The target is a phage tail assembly chaperone from Methylophaga sp., possibly just one domain of it. The binding site is a mostly helical surface where hydrophobic side chains lie among polar and charged ones.

Target sequence: MSEIFELDHDNTFVGDVTIPLPGKNKSKVLTLEFKWMSKQERLDYLNNVQGKDDLTALKEIVVDWENVKAEFNDENLEKLLDNYSNASLAIINYWISEGSKAKEKNS

Starting minibinder, 88 residues: NEEEEEEEEEELIEQLRKIAENWVEKIEDEELREKARELVEAMFEDPETAEELEEFFEELAAEYEDEQSSILMYILAIFRLFREIVNN

The two are predicted to dock like this:
Amino acid sequence: MSEIFELDHDNTFVGDVTIPLPGKNKSKVLTLEFKWMSKQERLDYLNNVQGKDDLTALKEIVVDWENVKAEFNDENLEKLLDNYSNASLAIINYWISEGSKAKEKNS
Amino acid sequence: NEEEEEEEEEELIEQLRKIAENWVEKIEDEELREKARELVEAMFEDPETAEELEEFFEELAAEYEDEQSSILMYILAIFRLFREIVNN
């Protein structure tokens, strides 16, 4: 039985996002699994995300978290965003910056 | 090839500039909108200042919350993608 090369294989990567703690001079690391996207795809994301709420915007790029004791789902993701006011900023900006760089370093 | 990469880079930069301008115009606070517009224009005019402008813009974004913070977050992401495009 020959293997089939899957064109739509899951292109994901894991990243450690530094999330500032509200009202403190400290941060914590949130470990997320992201969808990988090319430069053009990330540009398209930034163009098409206009008008979407933060939860919807993050669900398009994040597929799981690894160091959170809660289930990865809409309710808990929204709780994260409510409790950490800069989380969406940190996560999306990380994804823009690190996904492509990590891919290039490994190639 | 190098010629294809240069053409793709120029197209990405122009697309990104238009996207950034559109996000800036969504800012409701007039003072913030004017500052963001100036930063976006400066970045695209002088890519060597992109890292310094990115830091300044990050500080600016931290002063706001809610819908304005979300808009600033996306402008910051645009700065970072631009920096990747021009530094690669």

The binder meets the target with its first and fourth helices. All structures and binding effects here are computed, and confirming them would take experiments. Each mutant is built from, and compared with, the best design so far, called the reference.

## Mutant 1

The binder takes four edits: W to Y at position 23, M to K at 73, R to K at 80 and E to D at 84. W23 hydrogen-bonds to the target's L46 backbone and touches V49 and Q50. M73 meets target L89 and N93, R80 hydrogen-bonds to N93, and E84 reaches K39, R42 and S100.

The mutant comes out ahead in the prediction and becomes the reference. Y23 keeps the backbone bond and D84 the salt bridge to target R42, while K80 now only rests against N93. K73 gains a salt bridge to target D54 and a hydrogen bond to S88. These may outweigh the lost bonds, though no single edit can be credited.

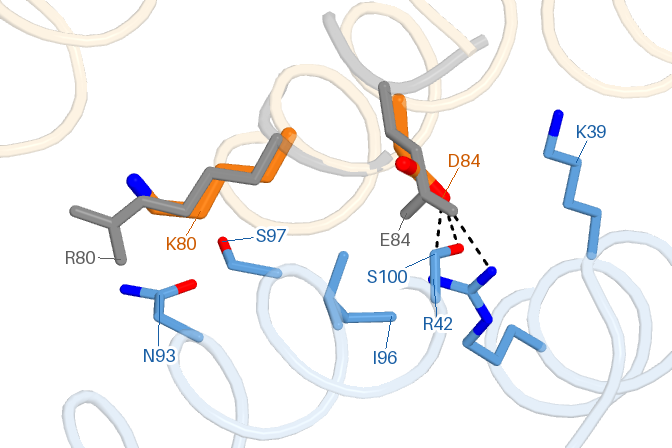
E to D at 84 and R to K at 80 near target R42 and N93, with old side chains gray, new ones orange and target residues blue. In every panel, a dashed line is a polar contact in that particular model; the discussion ignores those that don't recur across predictions.

## Mutant 2

L to V at position 81 comes with N to Q at 88. L81 nestles among target R42, L43, L46 and I96, while N88 only grazes K39.

Predicted binding is far weaker, and the binder cannot be placed reliably. The shorter valine may leave a hydrophobic patch underfilled.

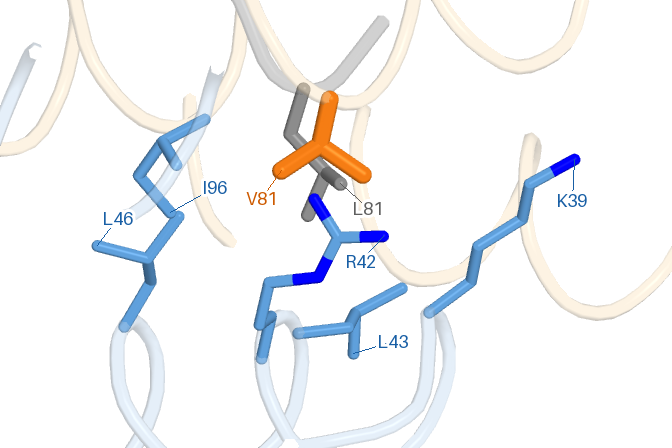
L to V at 81, overlaid on the reference pose near target L43, L46 and I96.

## Mutant 3

The edits are K to Y at position 26, which leans on target Q50, and D to W at 84, the partner of target R42.

Together they are expected to hurt badly. Y26 still meets Q50, and W84 contacts target K39, R42 and S100, but the salt bridge is gone. Extra bulk may be a poor substitute for that charge pair.

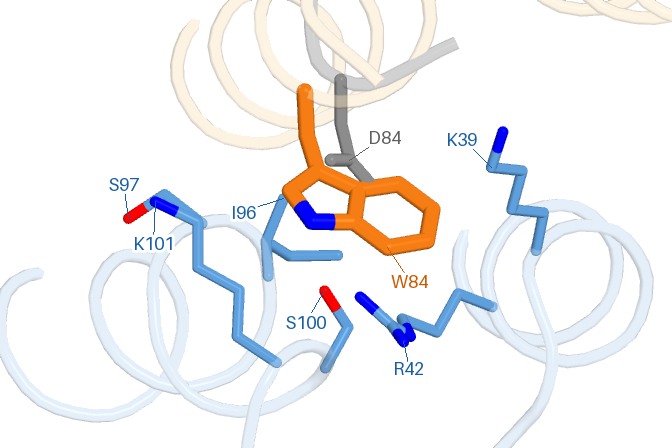
D to W at 84, with target K39, R42 and S100.

## Mutant 4

I to V at position 78 joins L to F at 81. I78 just brushes target L46, part of the patch that L81 covers.

This is a much poorer predicted binder. F81 keeps leucine's contacts and adds target K39, but binder D84 loses its salt bridge. The ring may crowd target R42 out of position.

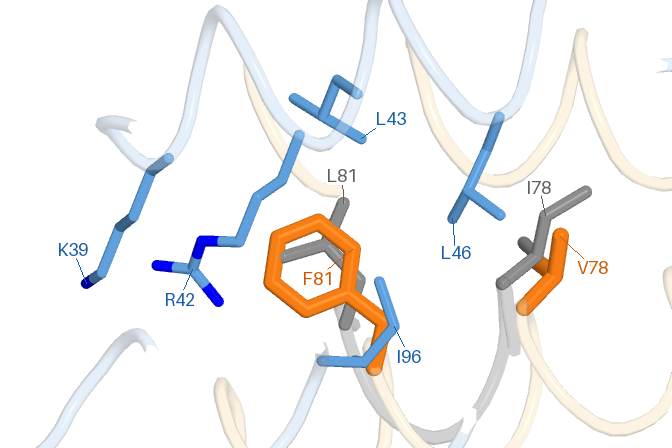
L to F at 81 and I to V at 78, beside target R42 and L46.

## Mutant 5

This mutant combines Q to V at position 15, Y to L at 74, L to V at 76 and D to E at 84. On the target, Q15 meets Q40 and L43, Y74 covers V49 and I92, L76 skims L89 and N93, and D84 pairs with R42.

The set is predicted to destabilize the complex severely, leaving no dependable pose. Losing the Q15 hydrogen bond and the Y74 ring could both contribute.

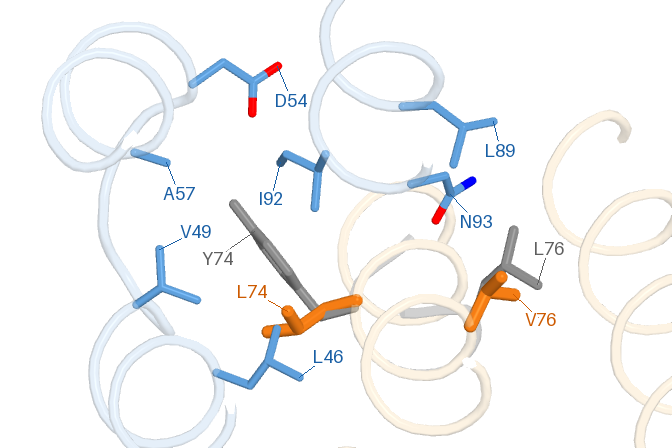
Y to L at 74 and L to V at 76, overlaid on the reference pose near target V49, L89 and I92.

## Mutant 6

Here the edits are I to V at position 19, K to E at 26, S to D at 70 and D to S at 84. I19 lies against target L43 and N47, K26 against Q50 and D84 against R42. S70 has no lasting contact.

The mutant falls far behind in the prediction, and its placement is uncertain. Serine cannot form the salt bridge, which is one possible cause among several.

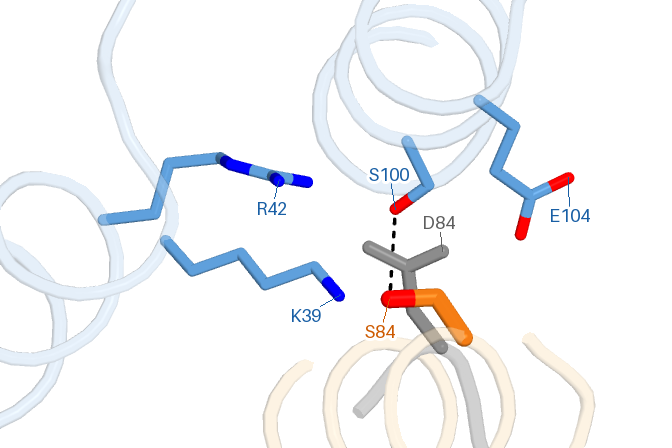
D to S at 84, near target R42 and S100.

## Mutant 7

A lone edit, I to Y at position 19, replaces the side chain resting on target L43 and N47.

It is predicted to bind far more weakly, with no clear docking arrangement. The space between the helices probably cannot hold tyrosine's long, rigid side chain.

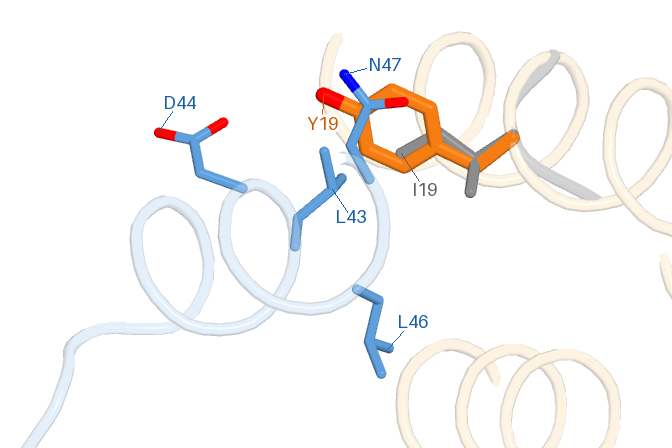
I to Y at 19, overlaid on the reference pose beside target L43 and N47.

## Mutant 8

L to Y at position 81 changes only the residue facing target R42, L43, L46 and I96.

The edit is expected to hurt greatly, and no trustworthy pose emerges. Together with the valine and phenylalanine mutants, this suggests that the patch selects for leucine's size and shape as well as its hydrophobicity.

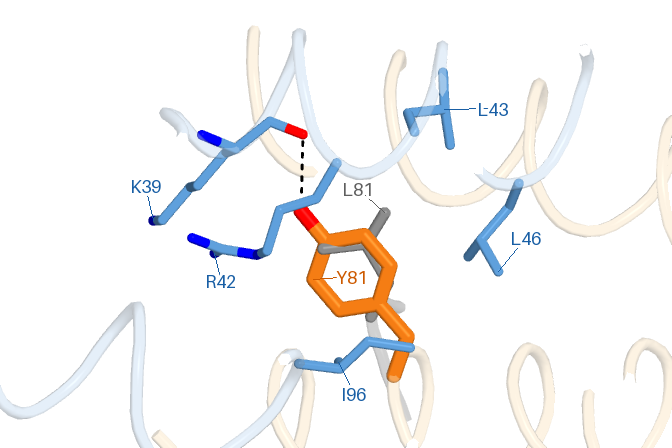
L to Y at 81, among target R42, L43, L46 and I96.

## Mutant 9

L to F at position 16 accompanies I to S at 19. Both original residues touch target L43, and I19 also reaches N47.

The prediction puts this pair far behind, without a settled pose. Small, polar serine probably uncovers L43, while phenylalanine may crowd it.

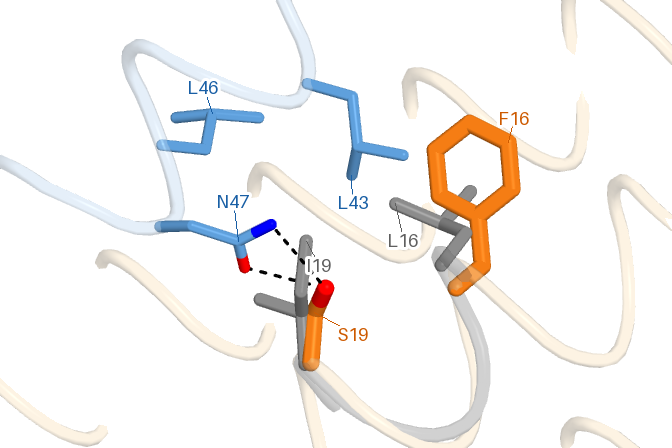
I to S at 19 and L to F at 16, facing target L43 and N47.

## Mutant 10

L to Q at position 53 alters a residue in the binder's third helix that has no persistent target contact.

The result is a better predicted binder and the new reference. Q53 does not engage the target either, so contacts leave the gain unexplained.

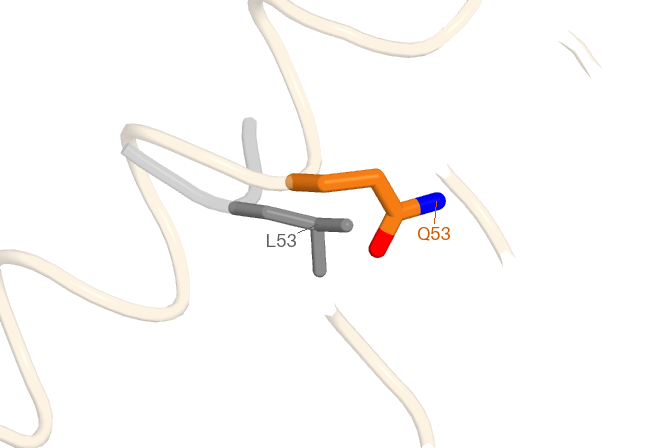
L to Q at 53, with no target residue close enough to show.

## Mutant 11

M to I at position 43 and E to S at 55 fall in the binder's second and third helices, outside the interface.

They are predicted to destabilize the complex. Neither new residue makes a steady target contact, so the interface offers no explanation.

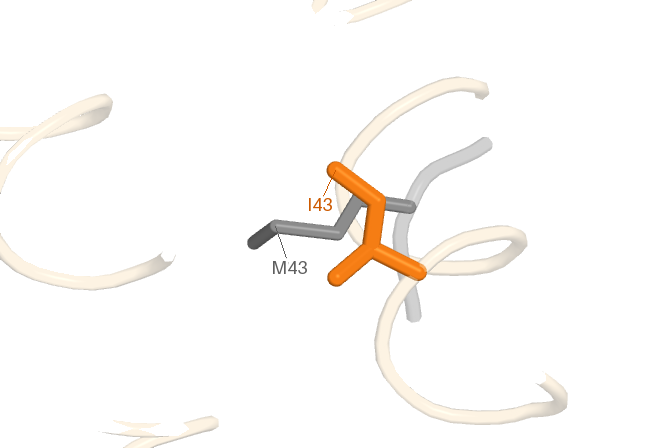
M to I at binder position 43, with no target residue in range.

## Mutant 12

Y to K at position 74 is paired with A to F at 77. Y74 covers target V49 and I92, and A77 sits against L46.

Binding is predicted to be much weaker, and the pose is unresolved. Lysine may bring a charge into hydrophobic surroundings, and phenylalanine may overfill alanine's space.

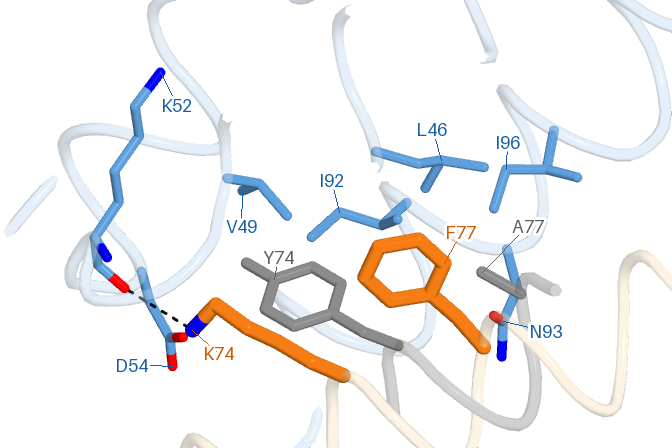
A to F at 77 and Y to K at 74, near target L46, V49 and I92.

## Mutant 13

The edits are Q to N at position 15, E to L at 65, K to L at 73 and A to I at 77. Q15 contacts target Q40 and L43, K73 reaches D54, S88 and L89, and A77 touches L46. E65, in a binder loop, has no regular target partner.

This combination comes out far behind in the prediction and yields no reliable complex. Lost polar bonds and added bulk at 77 are both plausible causes.

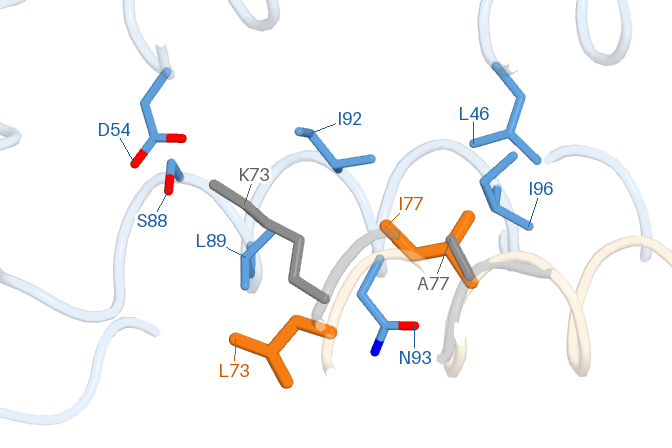
K to L at 73 and A to I at 77, near target L46, D54 and S88.

## Mutant 14

Y to F at position 74 removes just the hydroxyl from the ring lying on target V49 and I92.

The mutant is a far poorer predicted binder. F74 now meets target L46, L89 and I92, while binder K73 loses its bonds to D54 and S88, and A77 leaves L46. The hydroxyl may help orient the ring and its neighbors, even without an evident hydrogen bond to the target.

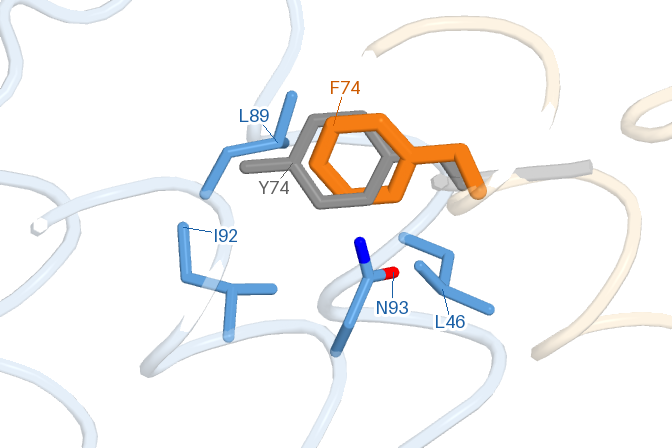
Y to F at 74 near target L46, L89 and I92, with the old binder overlaid on the new pose.

## Mutant 15

N to S at position 22, in the first helix, comes with F to I at 57, in the third. Neither original residue holds a steady target contact.

The pair is predicted to stabilize the complex, and this becomes the reference. S22 hydrogen-bonds to target Q50. Binder K73 trades target D54 and S88 for hydrogen bonds to N86 and N93, Y74 gains L89, and L12 loses K39. The Q50 bond may help, but the two edits' effects cannot be separated.

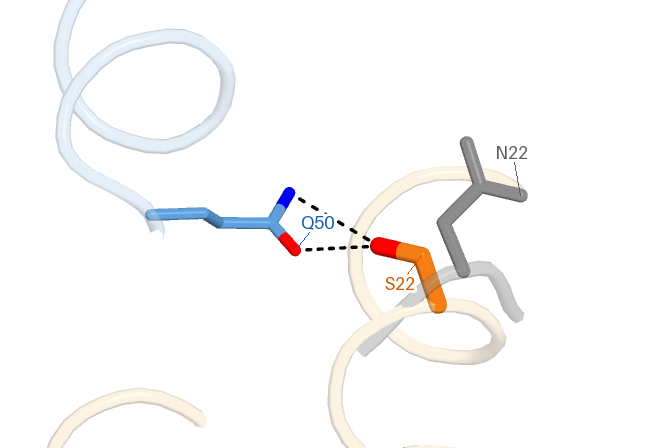
N to S at 22, beside target Q50.

## Mutant 16

A to L at position 77 enlarges a residue whose backbone hydrogen-bonds to target N93.

This is expected to hurt a great deal. L77 touches target L46, I92 and N93, but binder K73 and L76 lose their hold on N93. Leucine probably wedges the helices apart, consistent with the mutants carrying phenylalanine or isoleucine here.

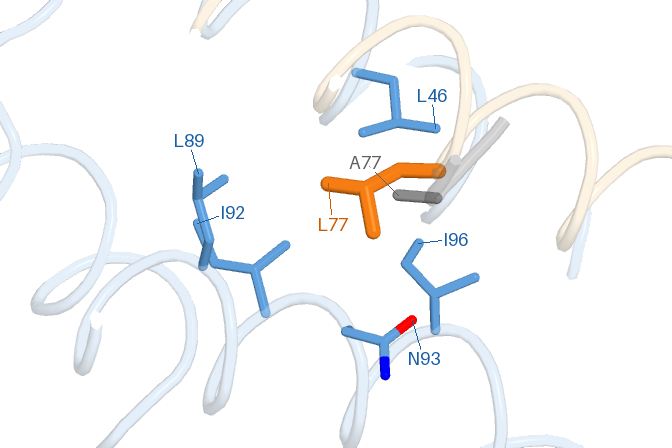
A to L at 77, against target L46, I92 and N93.

## Mutant 17

Q to E at position 15 and K to E at 73 replace the hydrogen-bond partners of target Q40 and N86, respectively.

The mutant is predicted to bind more weakly. E15 keeps its bond but sits near the target's negatively charged D44, and E73 loses N86. Repulsion and the missing bond may each play a part.

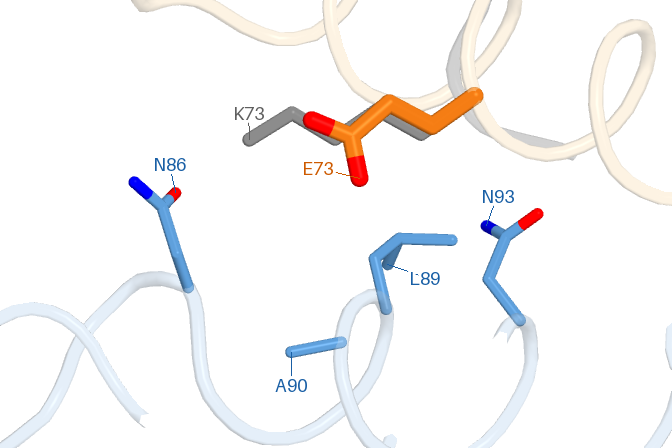
K to E at 73, near target N86, L89 and N93.

## Mutant 18

K to Y at position 26, next to target Q50, now appears alone.

It comes out behind in the prediction. Y26 still rests on Q50, so the contacts do not say why. The drop is smaller than in mutant 3, hinting that W84 added to that loss, though the reference has since changed.

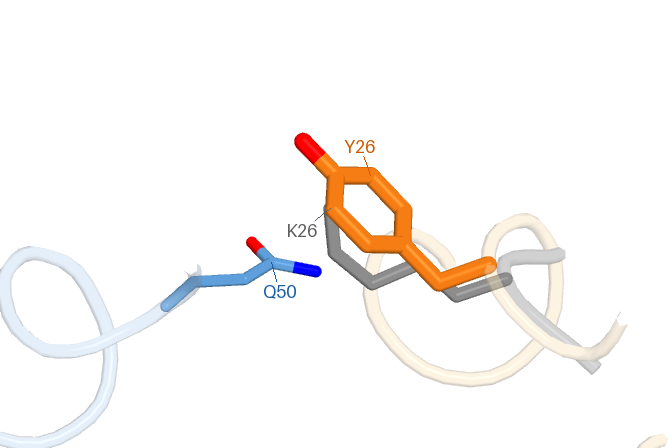
K to Y at 26, beside target Q50.

## Mutant 19

Q to L at position 15 joins Y to L at 74, D to K at 84 and I to G at 85. On the target, Q15 meets Q40 and L43, Y74 covers V49, L89 and I92, D84 bonds to R42 and S100, and I85 touches K39.

The edits are predicted to destabilize the complex heavily, and no convincing pose is found. K84 may repel target R42, and glycine could loosen the binder's helix.

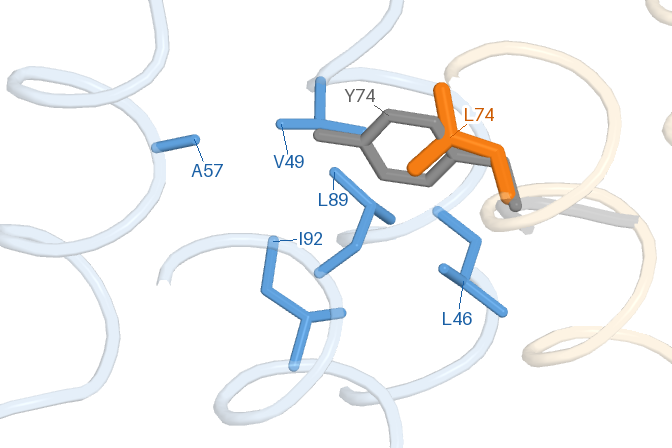
Y to L at 74, overlaid on the reference pose near target V49, L89 and I92.

## What the target wants

The best design is mutant 15, which also carries the edits of mutants 1 and 10. It is a far better predicted binder than the start, with a confidently modelled interface.

Final sequence: NEEEEEEEEEELIEQLRKIAESYVEKIEDEELREKARELVEAMFEDPETAEEQEEFIEELAAEYEDEQSSILKYILAIFKLFRDIVNN

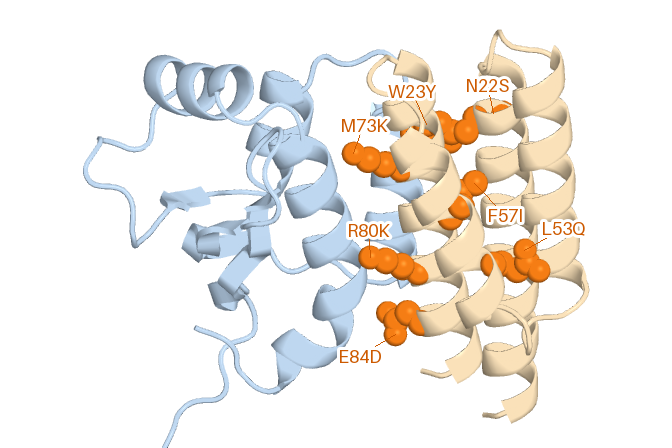
The final complex, with the target pale blue, the binder pale orange and side chains that differ from the start as orange spheres.

The predictions favor medium-sized aliphatic side chains around target L43, supplied by binder L16, I19 and L81. On the fourth helix, they also prefer tyrosine at 74, hydroxyl included, and a small alanine at 77.

Polar contacts surround this core in the favored design. Binder Q15 bonds to target Q40, S22 to Q50, Y23 to the L46 backbone and K73 to N86, while the acidic D84 pairs with R42. Support for these is less direct, since each was edited only in combination. Away from the interface, glutamine is favored over leucine at 53.

The predictions argue against tyrosine at binder positions 19, 26 and 81, phenylalanine at 74 and bulk at 77. More tentatively, they discourage removing the acid at 84 or placing acids at 15 and 73. On this surface, a larger side chain can touch more target residues and still weaken predicted binding.